The target is a bacterial four helix bundle protein: MKEQKFRKLDVWNKAMDFVEEVYEVTNKFPPKEMYGLTSQLRRSAISIAMNIAEGSGSGSDAEFNRFLNISLRSSYEVMCGIELARRLEYCNESQVDNLLKKCDELSAMISGLKKKLKADS

The starting binder is a nanobody (VHH) of 119 residues: QLQLVESGGGLVQAGGSLRLSCTASGRTPFWGWFRQGPGKEREFVALIIPKFDFPYYADSVKGRFTISRDNAKNTLYLQMNSLKSEDTAVYYCAASKSLVPNFGEMDYWGKGTRVTVSS

Predicted structure:
């Protein structure tokens, strides 16, 4: 099972919770960003969760690790987009701090899973 | 027990288009398309993320395939454009009671519809 399956589920659920928060925050962005920053942030956030899910079903640790690399890269894209949203004053400091903290926590969880997969291969 | 019925498969020339349909006998929170080519493992193609109504695609089909749904008809669609010979496969509609991190854990599967792409 048990421990790897539980860890995959935990990191994926945290990623999906994060996607929900990105949607909530970007709902308040100006309509002109619908196909700009809003779309980019939502796509990148979803990529975190969905690459974990797709990779976990891939059948090999090497392939799963490849998908986790994509998830990790997507988390950095979200951090960059959140920083841009702060500079454009679409988010207040509390929203930015909350999102960056959660994104950083998620990145650490993904990195930890990648490291464990590499050690076991 | 949820039933999924695919239709729309057939023979098509490379570069052509087909539209697949999957009708569900009840509501399902998580729908997707998978396919199995000759001598290959079943692979993910596309799904709609239910909470966000957001399509997610495998890299091999991005830009060519479009997934959509009609909730009034409980029907999921896969519009396949610019078809290639490597798209030849049996296409399966799949659904889950809940979103899970492992695509191999889908709860319900259709019987499949065959798509053959000839050159």
């Amino acid at each position: 099972m048990k421990e790897q399956k539980f860890r995959k589920l935990d990191v994926w659920n945290k990623a999906m919770d994060f996607v929900e928060e990105v949607y909530e925050v970007t709902n308040k962005f100006p309509p002109k960003e619908m196909y700009g920053l809003t779309s980019q942030l939502r796509r990148s956030a979803i990529s975190i969760a969905m690459n974990i899910a797709e990779g976990s079903g891939s059948g090999s640790d090497a392939e799963f690790n490849r998908f986790l690399n994509i998830s990790l890269r997507s988390s950095y894209e979200v951090m960059c987009g959140i920083e841009l949203a702060r500079r454009l004053e679409y988010c207040n400091e509390s929203q930015v701090d909350n999102l960056l903290k959660k994104c950083d926590e998620l990145s650490a969880m993904i990195s930890g899973l990648k490291k464990k997969l590499k050690a076991d291969s | 027990q949820l039933q999924l019925v695919e239709s729309g498969g057939g023979l098509v020339q490379a570069g052509g288009s087909l539209r697949l349909s999957c009708t569900a006998s009840g509501r399902t929170p998580f729908w997707g398309w998978f396919r199995q080519g000759p001598g290959k493992e079943r692979e993910f193609v596309a799904l709609i993320i239910p909470k966000f109504d957001f399509p997610y695609y495998a890299d091999s089909v991005k830009g060519r395939f479009t997934i959509s749904r009609d909730n009034a008809k409980n029907t999921l669609y896969l519009q396949m454009n610019s078809l290639k010979s490597e798209d030849t496969a049996v296409y399966y509609c799949a659904a889950s009671k809940s979103l899970v991190p492992n695509f191999g854990e889908m709860d319900y599967w259709g019987k499949g519809t065959r798509v053959t792409v000839s050159s």

The site is a helical face of the target. Binder Leu47, Ile49, Tyr56 and Phe103 gather around target Met50, and binder Phe44 rests against target Glu54. Binder Phe52 lies across target Met16, Val19, Glu20 and Tyr23, while binder Pro101 meets target Trp12.

All structures and binding outcomes here are computed, and none has been measured. Numbering is sequential along each chain and follows no antibody scheme. Each step edits the best binder so far, the running best, and is compared with it.

## Step 1

Phe30, in the first binding loop (CDR1), has no stable target contact. In the third (CDR3), Leu99 grazes target Trp12 and Pro101 rests against it. What does Phe30Met/Leu99Tyr/Pro101Ser do to predicted affinity?

Result: It raises it, and the edits are kept. Tyr99 reaches target Met16, while Ser101 stays against target Trp12 and adds a backbone hydrogen bond to target Ser56. Binder Tyr56, Asp59 and Asn102 gain polar links to target Asn51, Arg66 and Ser56, respectively. Replacing proline frees a backbone NH, which may help, though no edit is isolated.

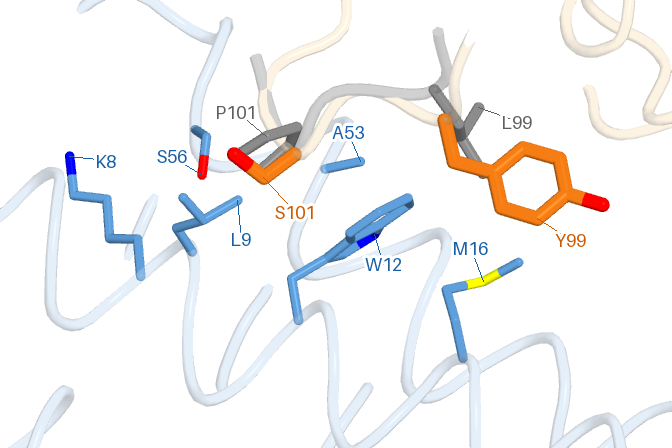
Pro101Ser and Leu99Tyr near target Trp12, Met16 and Ser56, with old side chains gray, new ones orange and target residues blue. Only one of the repeated predictions is pictured each time, with dashes for its possible hydrogen bonds; a bond that most other predictions lack is treated as absent in the text.

## Step 2

Tyr56, just past CDR2, touches target Met50 and hydrogen-bonds to target Asn51 and Glu54. Ser101 contacts target Trp12 and Ser56, and Glu105 now has no steady partner. How does Tyr56Phe/Ser101Thr/Glu105Asp rate for predicted binding?

Result: Very harmful, most likely. The binder cannot be placed reliably on the target. Phenylalanine lacks tyrosine's hydrogen-bonding hydroxyl, a plausible cause, although branching at 101 could also matter.

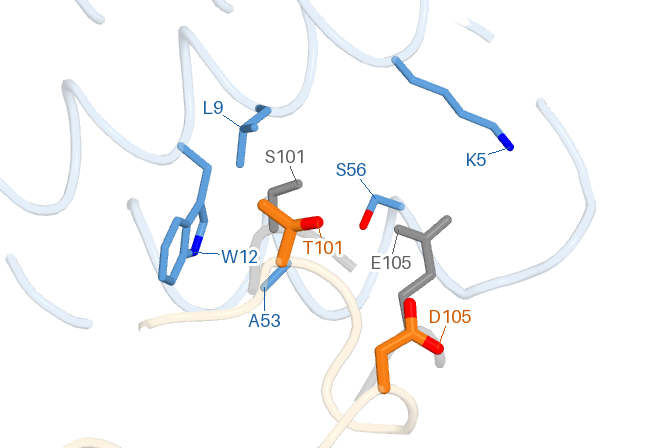
Ser101Thr and Glu105Asp near target Lys5, Trp12 and Ser56.

## Step 3

Met30 has no regular contact, Ile49 and Tyr56 share target Met50, and Ser101 sits against target Trp12. Is Met30Val/Ile49Met/Tyr56Asn/Ser101Ile expected to bind worse?

Result: Yes, far worse, and no dependable complex emerges. Asparagine is probably too short to stand in for tyrosine, and isoleucine may crowd position 101.

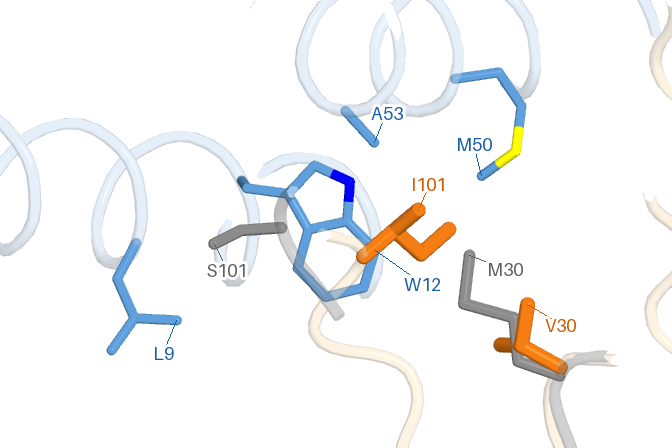
Ser101Ile and Met30Val laid onto the earlier design's pose, near target Trp12 and Met50.

## Step 4

Framework Leu47 brushes target Met50, CDR2's Phe54 covers target Arg43 and Ile46, and Tyr99 meets target Met16. Phe103 lies over target Met50, Ala53 and Glu54. What does Leu47Tyr/Phe54Tyr/Tyr99Phe/Phe103Asp do to modelled affinity?

Result: It lowers it sharply, leaving the binding geometry uncertain. Aspartate at 103 is a likely culprit, since it would put a negative charge on a largely nonpolar patch beside target Glu54.

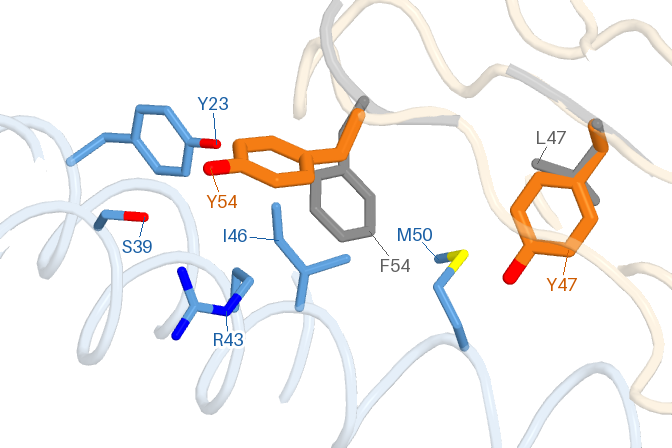
Phe54Tyr and Leu47Tyr overlaid on the earlier pose, near target Arg43, Ile46 and Met50.

## Step 5

Pro29 and Gly104 make no lasting contact. Tyr99 touches target Met16, and Phe103 covers target Met50, Ala53 and Glu54. How does Pro29Ala/Tyr99Leu/Phe103Leu/Gly104Asn rate for computed binding?

Result: Beneficial, most likely, and this becomes the running best. Leu99 settles on target Trp12. Leu103 keeps the old contacts, including a backbone hydrogen bond with target Ala53, so a ring seems unnecessary there. Asn104 touches target Gly57 and hydrogen-bonds to its backbone, an added anchor that may contribute to the gain.

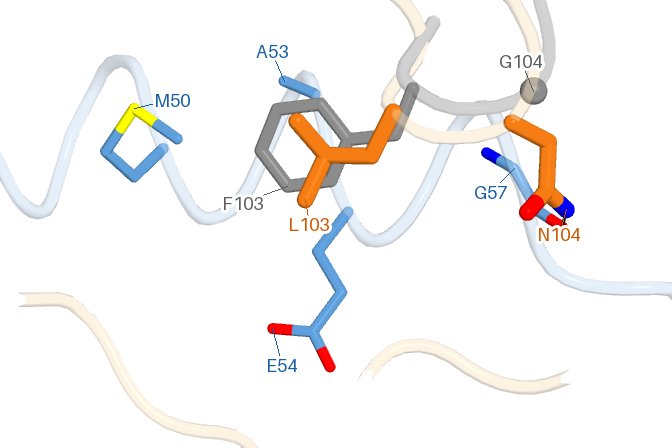
Phe103Leu and Gly104Asn beside target Met50, Ala53, Glu54 and Gly57.

## Step 6

In CDR3, Ser101 meets target Trp12, Leu103 bonds backbone to backbone with target Ala53, and Asn104 bonds to target Gly57. Is Ser101Pro/Leu103Phe/Asn104Arg predicted to bind worse?

Result: Yes, much worse. Pro101 adds contact with target Leu9, and Arg104 bonds to the backbone of target Glu54 instead. However, the hydrogen bonds from binder 103 to target Ala53 and from binder Asn102 to target Ser56 disappear. Rigid proline may bend the loop away from those partners.

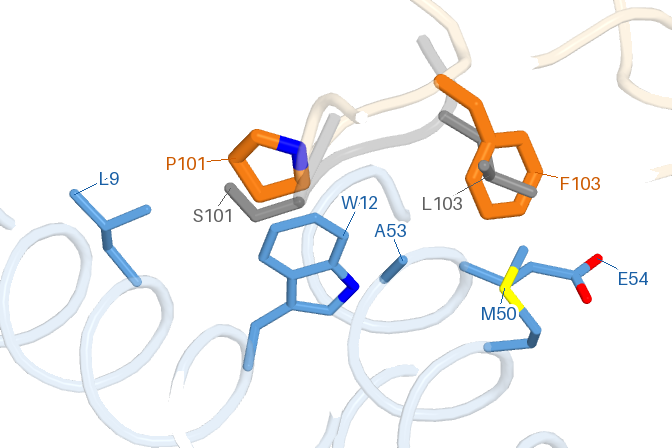
Leu103Phe and Ser101Pro beside target Leu9, Trp12, Met50 and Ala53.

## Step 7

Val100 only skims target Trp12 and Ala53, while Asn102 hydrogen-bonds to the backbone of target Ser56 and Gly57. What does Val100Leu/Asn102Phe do to expected affinity?

Result: It lowers it greatly, and the model finds no convincing arrangement. Phenylalanine's side chain cannot form asparagine's hydrogen bonds, which probably explains much of the loss.

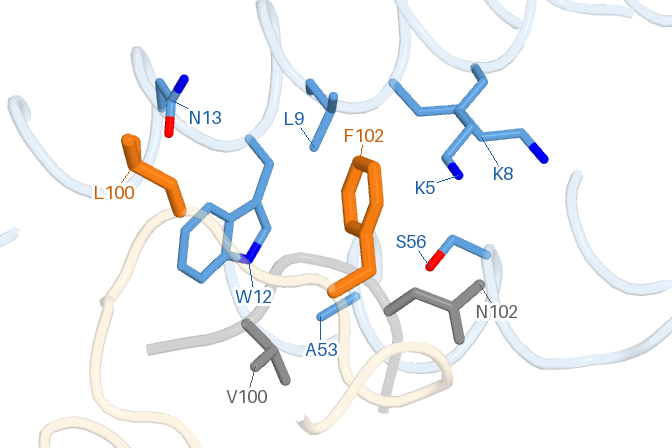
Asn102Phe and Val100Leu near target Trp12, Ala53 and Ser56.

## Step 8

Tyr56 engages target Met50, Asn51 and Glu54, and Val100 lightly touches target Trp12 and Ala53. How does Tyr56Val/Val100Leu rate for predicted binding?

Result: Strongly harmful, most likely, with no trustworthy placement. Valine has neither tyrosine's reach nor its hydroxyl, though Val100Leu, shared with the previous step, could also be responsible.

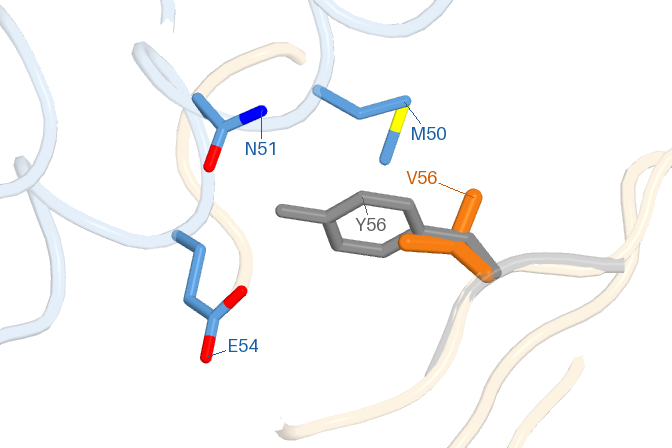
Tyr56Val laid onto the earlier pose, beside target Met50, Asn51 and Glu54.

## Step 9

Trp31 in CDR1 and Asp107 in CDR3 have no stable target partners. Phe54 rests on target Arg43 and Ile46. Is Trp31Val/Phe54Ala/Asp107Glu expected to bind worse?

Result: No, better, and all three edits carry forward. Ala54 retains only target Ile46, and binder Leu47 and Leu103 lose their packing against target Met50. The contacts do not explain this improvement.

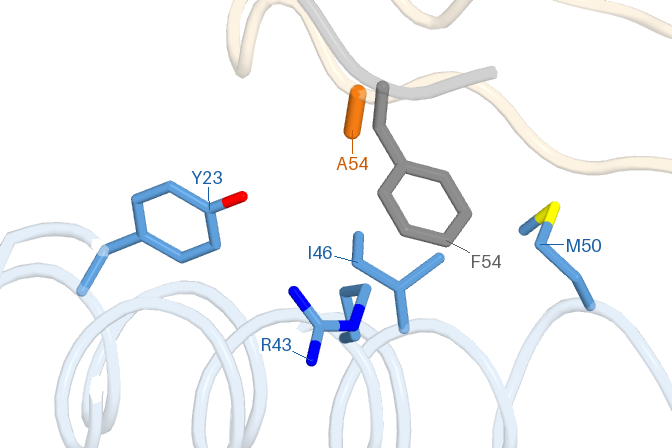
Phe54Ala near target Tyr23, Arg43 and Ile46.

## Step 10

In CDR2, Phe52 spans target Met16, Val19, Glu20 and Tyr23. Tyr56 bonds to target Asn51 and Glu54, while Leu99 and Ser101 flank target Trp12. What does Phe52Tyr/Tyr56Phe/Leu99Ile/Ser101Tyr do to computed affinity?

Result: It lowers it steeply, and the complex is unresolved. As in step 2, losing the hydroxyl at 56 coincides with enlarging 101, and either could be at fault.

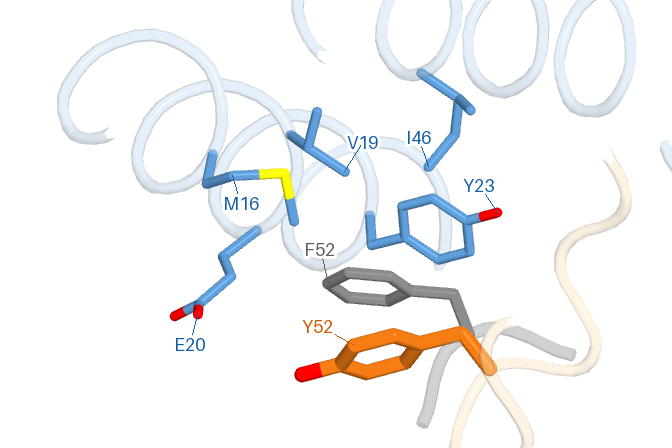
Phe52Tyr overlaid on the earlier pose, among target Met16, Val19, Glu20 and Tyr23.

## Step 11

Pro50 in CDR2 has no consistent target contact, and Ser101 lies against target Trp12. How does Pro50Val/Ser101Ala rate for modelled binding?

Result: Beneficial, most likely, so the pair is kept. Ala101 still meets target Trp12, suggesting that serine's hydroxyl is dispensable. Val50 gains no partner, but binder Leu47 and Leu103 regain target Met50, and binder Ile49 reaches target Ile46. Removing the proline may let neighbouring residues settle closer.

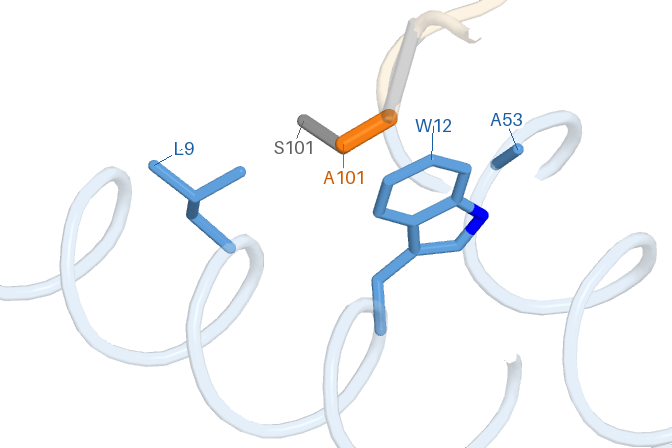
Ser101Ala beside target Leu9, Trp12 and Ala53.

## Step 12

Val100 grazes target Trp12 and Ala53, Asn102 bonds to target Ser56, and Leu103 covers target Met50, Ala53 and Glu54. Is Val100Asn/Asn102Gln/Leu103Asn predicted to bind worse?

Result: Yes, far worse, with no reliable binding mode. Polar amides probably substitute poorly for the two nonpolar side chains, and the longer glutamine may overshoot its backbone partner.

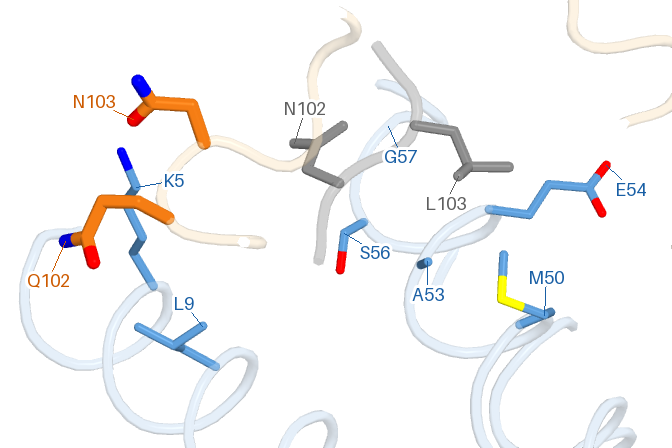
Asn102Gln and Leu103Asn laid onto the earlier pose, near target Met50, Ala53 and Ser56.

## Step 13

Leu47 and Tyr56 both touch target Met50, and Phe52 lies on target Val19, Glu20 and Tyr23. What does Leu47Phe/Phe52Ile/Tyr56Ala do to predicted affinity?

Result: It lowers it severely, and the binder's position becomes uncertain. Removing two interface rings, along with tyrosine's hydrogen bonds, probably costs more than a new ring at 47 can supply.

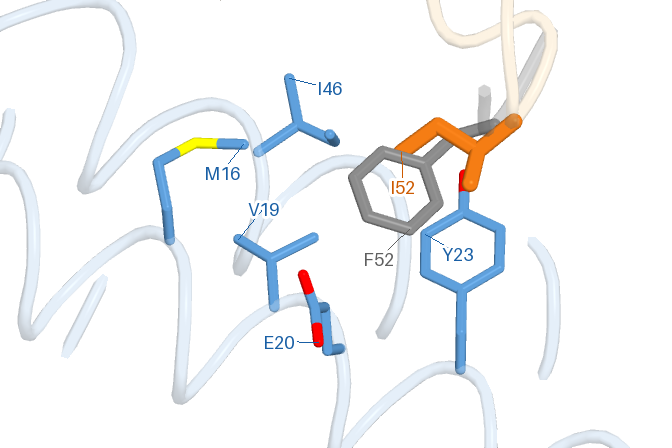
Phe52Ile overlaid on the earlier pose, near target Val19, Glu20 and Tyr23.

## Step 14

Ala54 touches target Ile46, and Val100 brushes target Trp12 and Ala53. How does Ala54Tyr/Val100Leu rate for expected binding?

Result: Harmful, most likely. Tyr54 adds target Arg43 and Leu100 stays peripheral, while binder Ile49 and Tyr56 lose packing against target Ile46 and Asn51, respectively. The larger ring may displace its neighbours. Because a defined complex survives with Leu100, the collapses in steps 7 and 8 more likely stem from positions 102 and 56.

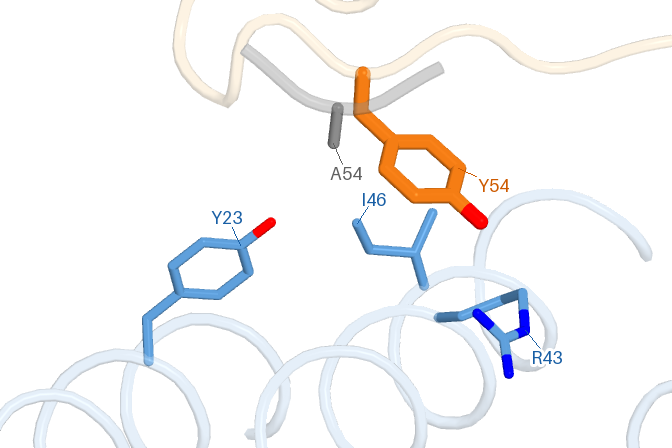
Ala54Tyr beside target Tyr23, Arg43 and Ile46.

## Step 15

Phe52 covers target Val19, Glu20 and Tyr23, Ala101 meets target Trp12, and Asn104 bonds to target Gly57. Is Phe52Trp/Ala101Leu/Asn104Gly modelled to bind worse?

Result: Yes, much worse. Trp52 adds target Met16 and Leu101 adds target Leu9 and Ser56, but Gly104 loses its hold and binder Tyr56 packs less extensively. The extra bulk may shift the binder just as an anchor is removed.

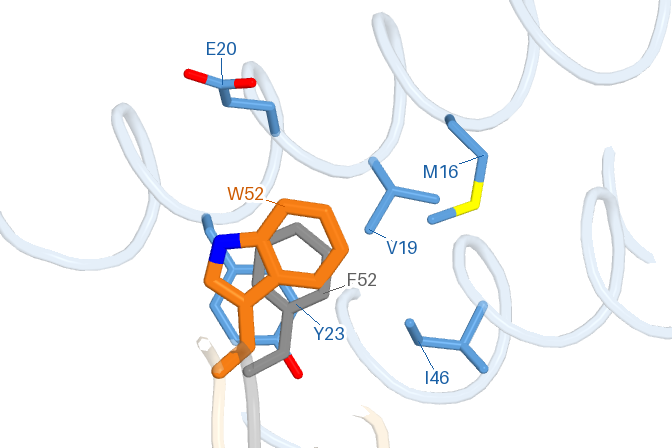
Phe52Trp among target Met16, Val19, Glu20 and Tyr23.

## Step 16

Ala29 has no steady partner, Ala54 touches target Ile46, and Glu105 just reaches target Lys5. What does Ala29Lys/Ala54Tyr/Glu105Gly do to computed affinity?

Result: It lowers it drastically, and no credible complex forms. Tyr54 accompanies a milder loss in step 14, so the shift toward positive charge or a more flexible CDR3 may add to the damage.

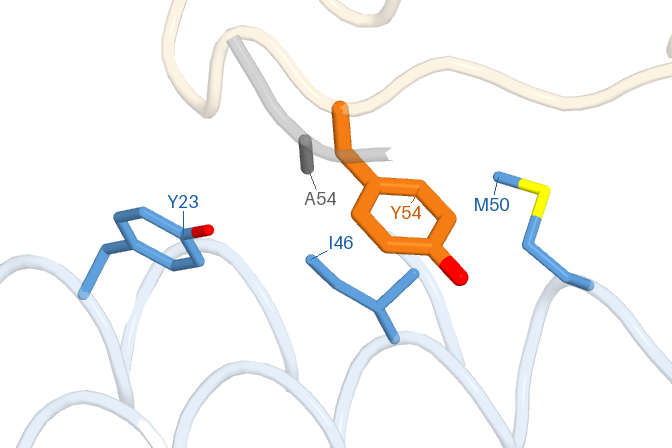
Ala54Tyr near target Tyr23, Ile46 and Met50.

## Step 17

Leu99 rests on target Trp12, Val100 skims target Trp12 and Ala53, and Glu105 grazes target Lys5. How does Leu99Tyr/Val100Ile/Glu105Gly rate for predicted binding?

Result: Harmful, most likely. Tyr99 touches both target Trp12 and Met16, but binder Asn102 loses its hydrogen bond to target Ser56, and binder Asn104 its packing against target Gly57. Since Tyr99 is part of the gain in step 1, a loop unsettled by Gly105 or Ile100 is a plausible cause.

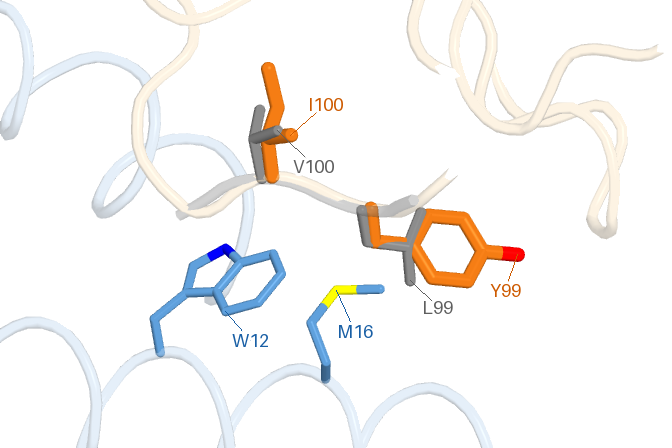
Leu99Tyr and Val100Ile beside target Trp12 and Met16.

## Step 18

Tyr56 engages target Met50, Asn51 and Glu54, Leu99 and Ala101 flank target Trp12, and Asn104 bonds to target Gly57. Is Tyr56Asn/Leu99Glu/Ala101Asn/Asn104Gln expected to bind worse?

Result: Yes, far worse, with no well-defined placement. Polar replacements probably strip the nonpolar cover from target Trp12 and Met50 together.

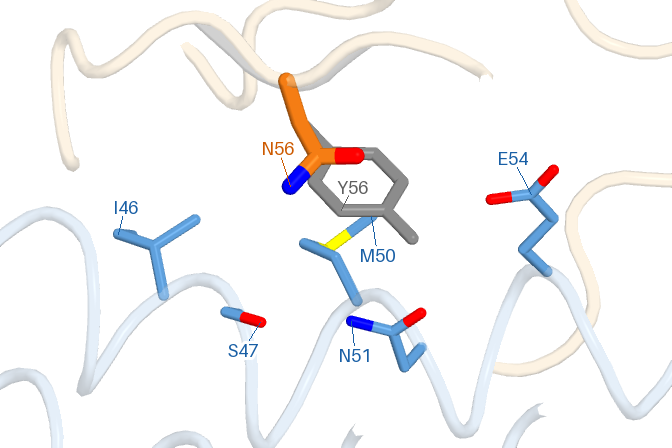
Tyr56Asn laid onto the earlier pose, near target Met50, Asn51 and Glu54.

## The overall best

The best design comes from step 11: QLQLVESGGGLVQAGGSLRLSCTASGRTAMVGWFRQGPGKEREFVALIIVKFDAPYYADSVKGRFTISRDNAKNTLYLQMNSLKSEDTAVYYCAASKSLVANLNEMEYWGKGTRVTVSS

It carries Pro29Ala/Phe30Met/Trp31Val/Pro50Val/Phe54Ala/Pro101Ala/Phe103Leu/Gly104Asn/Asp107Glu. It is predicted to bind far better than the start, through a confidently modelled interface.

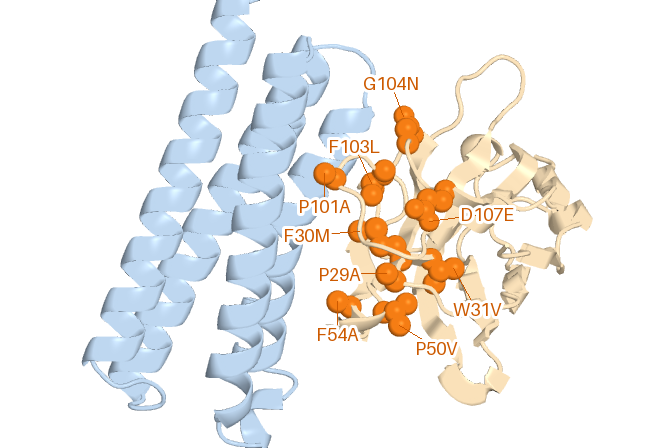
The whole final complex, with the target pale blue, the binder pale orange and side chains that differ from the start as orange spheres.

## What the predictions favor

Every step combines edits, so these preferences are inferences. The predictions favor a nonpolar cluster around target Met50, supplied by binder Met30, Leu47, Ile49 and Leu103. Beside it they favor Tyr56, which both packs and hydrogen-bonds to target Asn51 and Glu54. Every variant replacing it fares far worse. In CDR2, phenylalanine suits position 52, against target Val19, Glu20 and Tyr23, while alanine is enough at 54.

In CDR3, they favor a leucine or tyrosine at 99 and a small alanine or serine at 101, next to target Trp12. Asparagines at 102 and 104 suit the target backbone at Ser56 and Gly57.

They disfavor proline or larger side chains at 101, polar residues at 103, tyrosine at 54 and glycine at 105. Added bulk that wins new contacts at the expense of CDR3's hydrogen bonds appears to be a poor trade.